Client: My target is a DUF3986 family protein from Bacillales: MSDYIVYSTHMKPSKIKGEFPDIFYEYIAVDSAIGFFYTLTNDRENAYIFDESQLEDARFIADCWRMKIKEV

The starting nanobody is: QVQLQESGGGLVQPGGSLRLSCAASGFTFSDYIMSWVRQAPGEGREWVSDIDVDGDTIYYADSVKGRFTIARDNVKNTLYLLMDSLKSDDTAVYYCARIRMPLSPSYENIYWGQGTQVTVSS

Structure prediction before any mutation:
Amino acid sequence: MSDYIVYSTHMKPSKIKGEFPDIFYEYIAVDSAIGFFYTLTNDRENAYIFDESQLEDARFIADCWRMKIKEV
Amino acid sequence: QVQLQESGGGLVQPGGSLRLSCAASGFTFSDYIMSWVRQAPGEGREWVSDIDVDGDTIYYADSVKGRFTIARDNVKNTLYLLMDSLKSDDTAVYYCARIRMPLSPSYENIYWGQGTQVTVSS
Repeated sequence: MSDYIVYSTHMKPSKIKGEFPDIFYEYIAVDSAIGFFYTLTNDRENAYIFDESQLEDARFIADCWRMKIKEV
Repeated sequence: QVQLQESGGGLVQPGGSLRLSCAASGFTFSDYIMSWVRQAPGEGREWVSDIDVDGDTIYYADSVKGRFTIARDNVKNTLYLLMDSLKSDDTAVYYCARIRMPLSPSYENIYWGQGTQVTVSS
């Protein structure tokens, strides 16, 4: 049984010259206040976990938002 | 064994162009974020450009933005750097570097190629 997250990679220059650039990620999260709304978080712990029954939804969102799917 | 072999360097006049290539072997190239790094004589290393696994996220240093283009071919396991409008300040040894897989810990070892010399001189 597989679970998935939807994420995107972001890069920005290191504040220290000569150091490796900062690589960070955004993840699809769910705002469940009223209804089911997708939002973004930088916190891996808040990433929404799509199960296999939700894989089509994950693929649709990833395509729409130009993000990637990773099995977890 | 991880191997990165750069090529395409040479002597070029200011305003000229070069295309660097990096042939990768010994690992699954398409799983790794890749970079070009340069080192000029007497200076520290400068991270020139980074590219994500599928080519959709790219970083350029301010010093090369608008003049250099990074690209990758995941079928041929090759990383490229297209350099246009070259200036004397671009003179350096250019290294291909394998950084890490996405979402991996930042502590993975970075592997470096042997470098290719680019000299911009009138």

Which part of the target is in play?

Consultant: The site lies mostly on strands, which carry the target's I5, Y7, T9, M11, I23, Y25, Y27, K68 and K70. Loops add P13, F20, P21 and V72, and a helix adds R44. All the structures and binding outcomes here are computed predictions, not measurements. Numbering runs sequentially along each chain, without an antibody scheme. Each candidate is compared with the best design so far, called the template.

Client: What does D to E at position 52, in CDR2, do?

Consultant: That candidate is predicted to bind more weakly. The replacement keeps the charge and adds one carbon, but neither this nanobody nor the starting one is placed reliably on the target, so contacts cannot explain the difference.

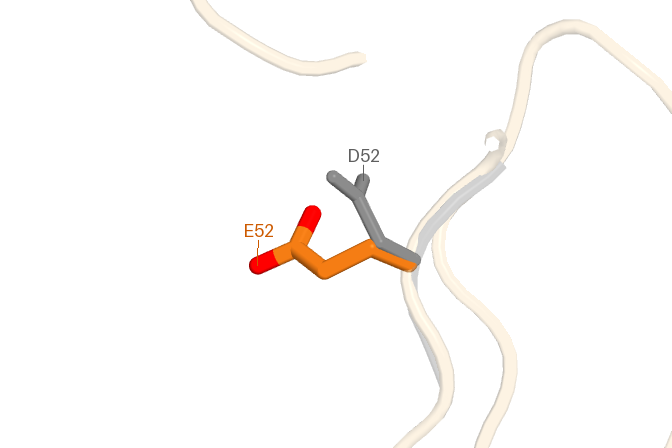
D to E at position 52, with the old side chain gray and the new one orange; target residues, blue in close-ups, are too distant to appear here. Here and below, any dashes link polar atoms that lie close in one sampled model; only those that persist from model to model count as bonds in the text.

Client: How about I to F at position 51 with D to Y at position 52?

Consultant: The pair is also predicted to bind more weakly. CDR2 gains two aromatic rings and loses a charge, still with no dependable binding geometry to interpret.

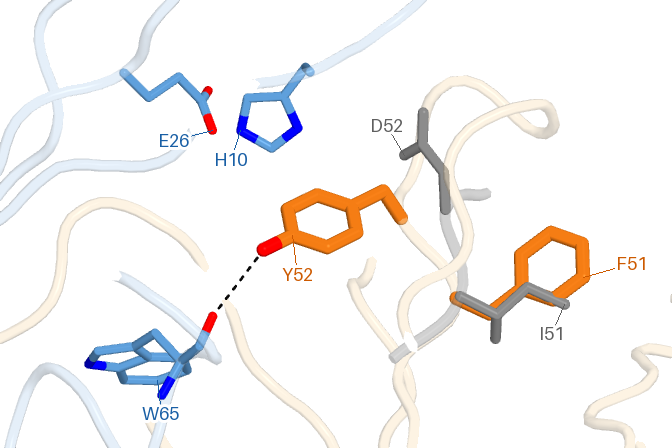
I to F at position 51 and D to Y at position 52, with target H10, E26 and W65.

Client: And T to D at position 57 with I to M at position 99?

Consultant: Weaker binding is predicted. With an added acid in CDR2 and a more flexible side chain in CDR3, the placement remains uncertain. The starting design stays the template.

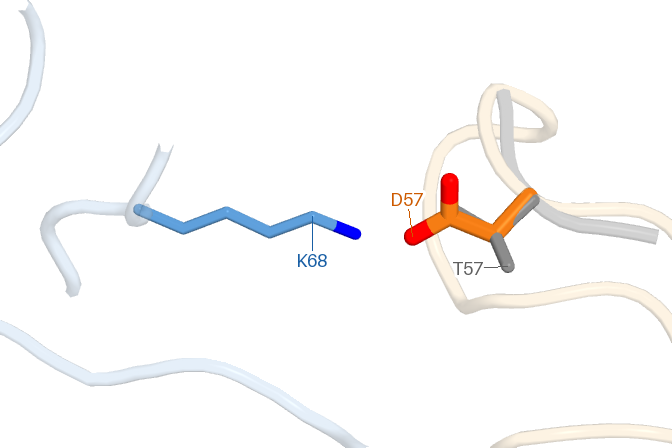
T to D at position 57, with target K68.

Client: What about V to D at position 53 with M to D at position 101?

Consultant: This candidate is predicted to bind much more tightly, and it becomes the template. Where there was no reliable placement, D53 in CDR2 now forms salt bridges with the target's K68 and K70 and a hydrogen bond to its Y7. D101 in CDR3 only grazes target Y25. A carboxylate suits two lysines and a tyrosine hydroxyl, but since the replacements arrive together, neither can take sole credit.

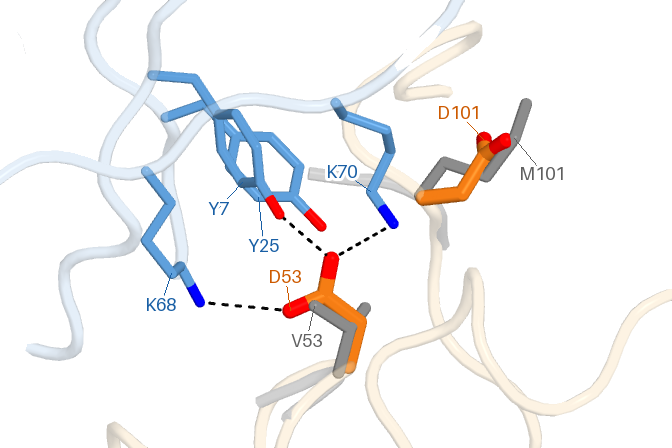
V to D at position 53 and M to D at position 101, with target Y7, Y25, K68 and K70.

Client: What follows from D to I at position 53 with I to Y at position 58?

Consultant: It is predicted to bind much more weakly, and its placement becomes uncertain. Isoleucine cannot make the salt bridges or hydrogen bond of D53, a plausible cause. However, I58 only brushes target M11, and a bulkier tyrosine there could also matter.

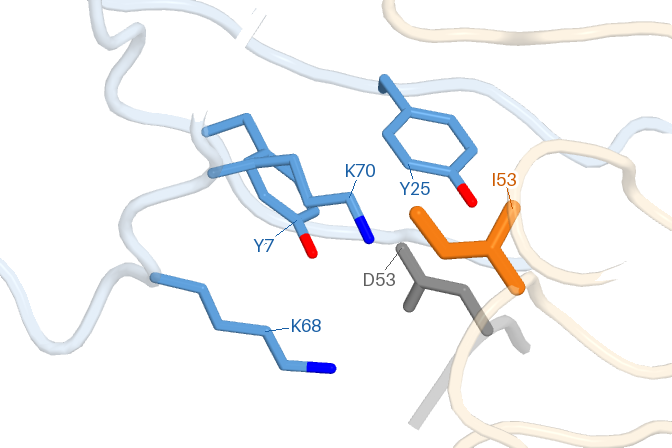
D to I at position 53, with target Y7, Y25, K68 and K70.

Client: And D to Y at position 52 alone?

Consultant: Predicted binding is far weaker. The template's D52 rests against target T9 and forms a salt bridge with K68, while the tyrosine version has no trustworthy placement. Lost charge, added bulk or both may be responsible.

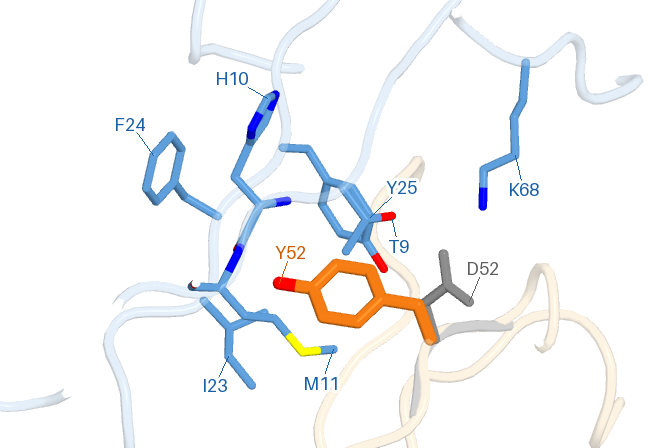
D to Y at position 52, with target residues including T9, M11 and K68.

Client: How does D to F at position 53 with Y to R at position 107 fare?

Consultant: It is expected to bind much more weakly, again without a settled placement. Y107 in CDR3 has no consistent target contact, so suspicion falls on exchanging the polar contacts of D53 for a nonpolar ring, though the pair cannot prove it.

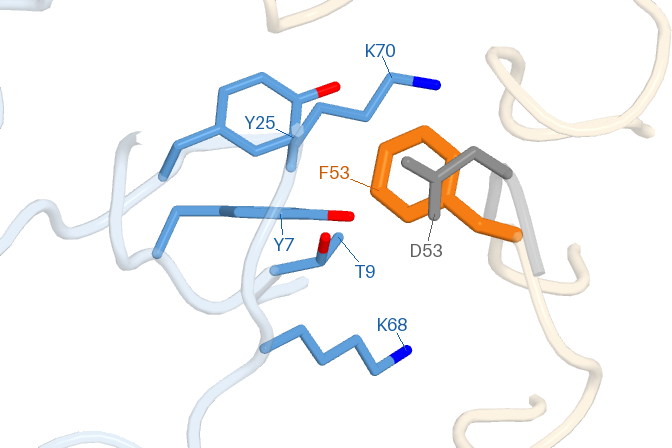
D to F at position 53, with target Y7, T9, Y25, K68 and K70.

Client: What about D to S at position 56, in CDR2?

Consultant: The serine version is predicted to bind more tightly and is carried forward as the template. Both residues only skim target K68. Elsewhere, binder I33 gains packing against target M11, while binder D50 and P105 lose theirs against P21 and R44, respectively. These contacts do not clearly explain the gain.

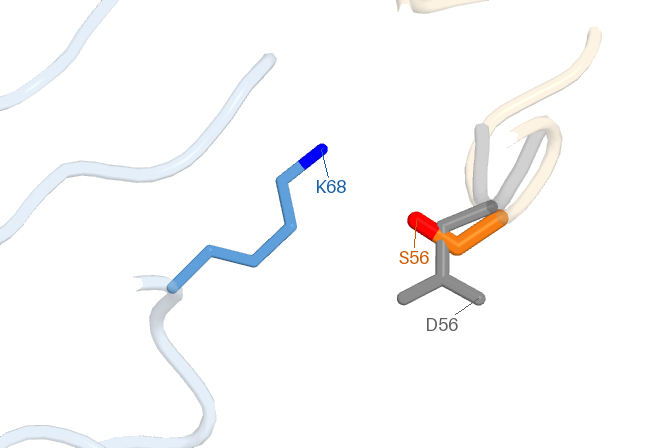
D to S at position 56, with target K68.

Client: And E to D at position 108, in CDR3?

Consultant: Predicted binding is about the same, so the template stands. Neither acid keeps a steady contact with the target, which fits a shorter side chain making little difference.

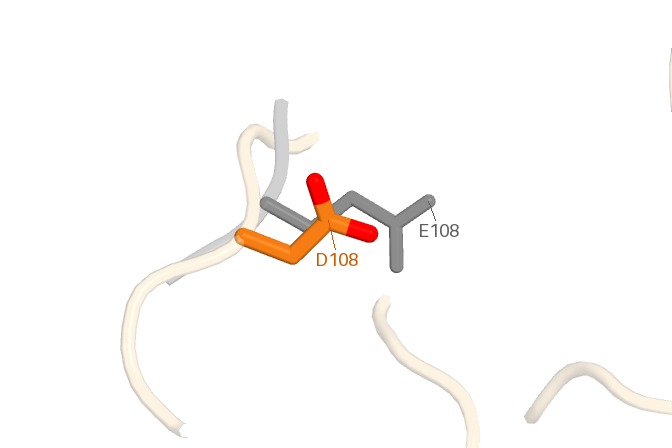
E to D at position 108, with no target residue near enough to show.

Client: What happens with D to H at position 53 and R to Q at position 100?

Consultant: That candidate is predicted to bind far more weakly. H53 keeps the hydrogen bond to target Y7 and lies against Y7 and K68, but both salt bridges disappear. Q100 in CDR3 retains the packing against target Y25 and adds hydrogen bonds involving I23 and Y25. Apparently those cannot make up for the lost charge pairing, although the two effects are not separated.

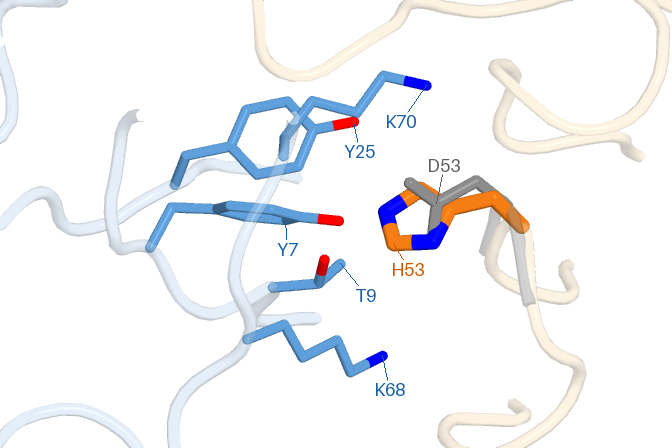
D to H at position 53, with target Y7, T9, Y25, K68 and K70.

Client: How about S to R at position 56?

Consultant: With arginine, the nanobody is predicted to bind more weakly. A light touch on target K68 gives way to two positive charges close together, so repulsion is a likely cause. Binder I33 also loses its contact with target M11.

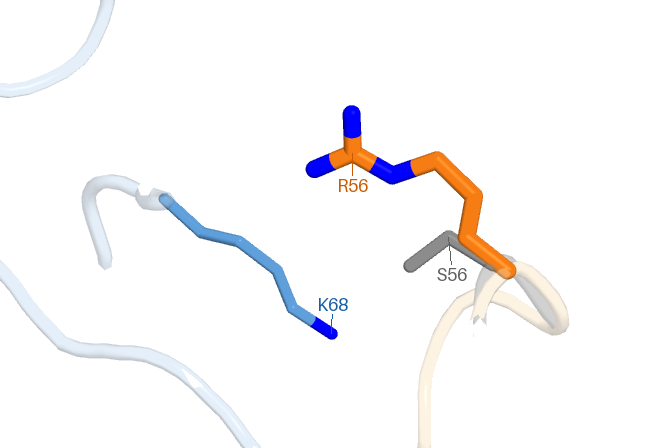
S to R at position 56, with target K68.

Client: In CDR3, what about P to I at position 102 with Y to R at position 107?

Consultant: Much weaker binding is predicted. P102 nestles against the target's Y7, Y25 and K70, and its backbone hydrogen-bonds to Y27. Isoleucine keeps the packing but loses that bond, and neighbouring binder L103 loses target I5 and V72. Position 107 has no steady contact either way, which suggests, without isolating it, a disturbance at position 102.

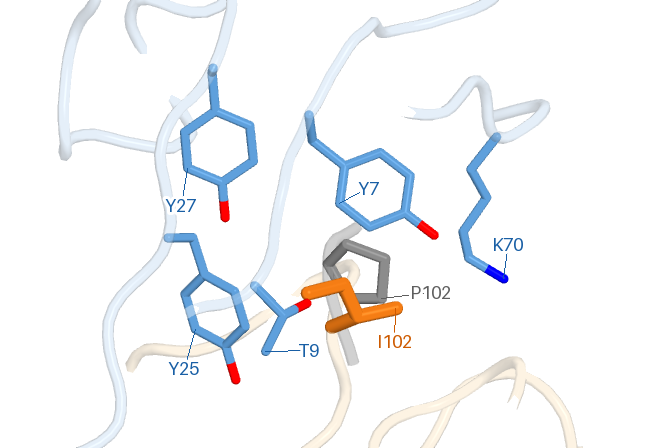
P to I at position 102, with target Y7, T9, Y25, Y27 and K70.

Client: And D to V at position 101 with L to Y at position 103?

Consultant: This one is predicted to bind more weakly. Position 101 hardly reaches target Y25 in either form. L103 packs against target I5, K70 and V72, whereas tyrosine keeps only V72 and the backbone hydrogen bond to R44. Leucine may fit this largely nonpolar patch better, though V101 could contribute.

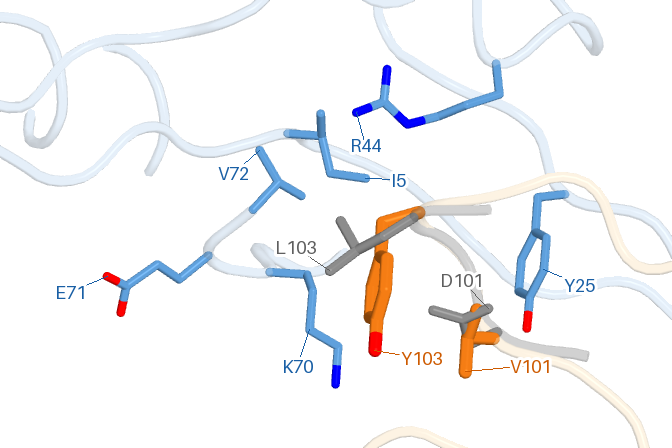
D to V at position 101 and L to Y at position 103, with target residues including I5, Y25, R44, K70 and V72.

Client: What of P to F at position 102 with L to F at position 103?

Consultant: The candidate is expected to bind much more weakly. F102 keeps proline's packing partners and adds target Y27, but loses the backbone hydrogen bond to it. F103 loses target I5 and the backbone hydrogen bond to R44. Two large rings may keep the loop from seating properly.

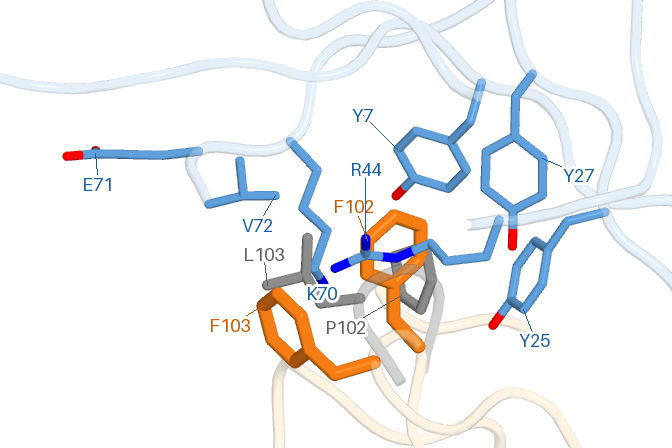
P to F at position 102 and L to F at position 103, with target residues including Y7, Y25, Y27, R44 and V72.

Client: And P to V at position 102 by itself?

Consultant: Far weaker binding is predicted. Valine is close to proline in size and keeps target Y25, K70 and the backbone bond to Y27, but it loses Y7, and binder L103 loses target I5. Proline's ring restricts the backbone, so loop shape may be what matters.

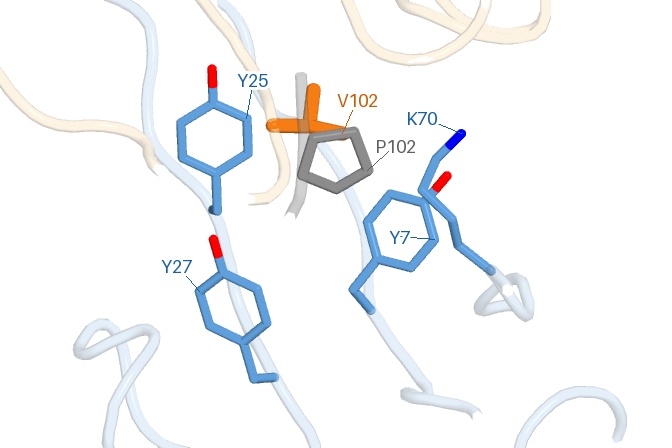
P to V at position 102, with target Y7, Y25, Y27 and K70.

Client: What about P to F at position 102 by itself?

Consultant: It too is predicted to bind much more weakly. Phenylalanine keeps proline's contacts and adds target I5, V72 and a backbone hydrogen bond to Y25. Yet binder L103 loses I5 and its backbone bond to R44. Every candidate without P102 loses the contact between position 103 and target I5, which suggests that proline positions its neighbour.

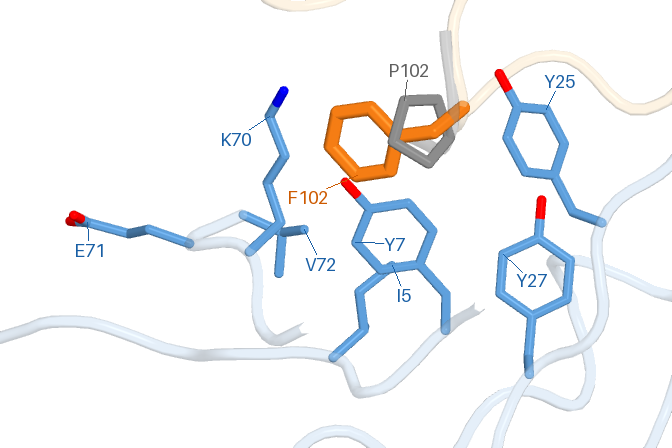
P to F at position 102, with target residues including I5, Y7, Y25, Y27, K70 and V72.

Client: How does Y to L at position 59, in CDR2, fare?

Consultant: With leucine it is predicted to bind more tightly, making this the template. Both side chains sit against target M11, P13 and P21. Binder V37 gains target F20, binder P105 gains Y25, and binder D50 trades I23 for P21. The smaller side chain may let the surrounding surface settle better.

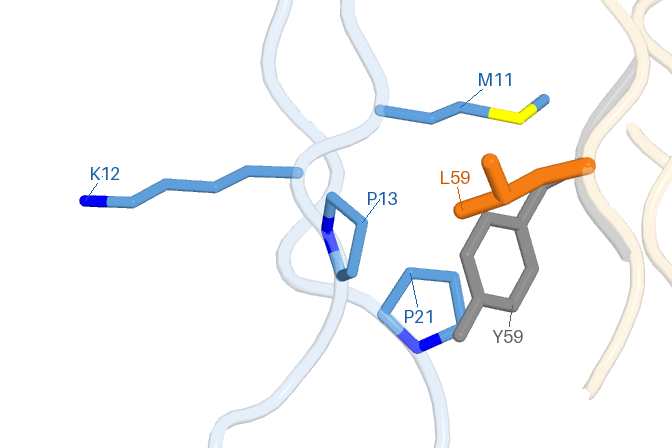
Y to L at position 59, with target M11, K12, P13 and P21.

Client: Which design comes out best overall?

Consultant: That latest template: QVQLQESGGGLVQPGGSLRLSCAASGFTFSDYIMSWVRQAPGEGREWVSDIDDDGSTILYADSVKGRFTIARDNVKNTLYLLMDSLKSDDTAVYYCARIRDPLSPSYENIYWGQGTQVTVSS

It carries V to D at position 53, D to S at position 56, Y to L at position 59 and M to D at position 101. It is predicted to bind much more tightly than the start, with a confidently modelled interface.

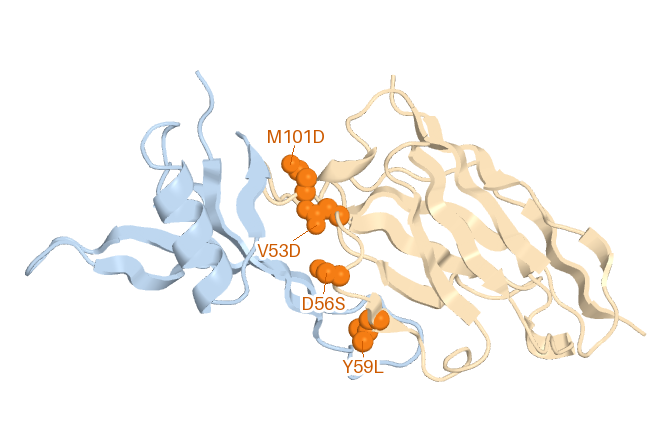
The whole final complex, with the target pale blue, the binder pale orange and side chains that differ from the start as orange spheres.

Client: So what does this target want from a binder?

Consultant: The predictions favor acids facing its lysines: binder D52, D53 and D54 pair with target K68, and binder D31 and D53 with K70. In CDR3 they favor proline at 102 against the target's tyrosines, followed by leucine at 103 against I5 and V72. They prefer leucine to tyrosine at 59, and small, neutral serine to either charged residue tried at 56. Binder V37, W47, I99 and W112 supply nonpolar packing around target F20, though no candidate tests them individually.

The predictions argue against removing the acid at 52 or 53, putting a positive charge at 56, or replacing P102. Aromatic rings at 103 also look unfavorable, though they appear only alongside other replacements.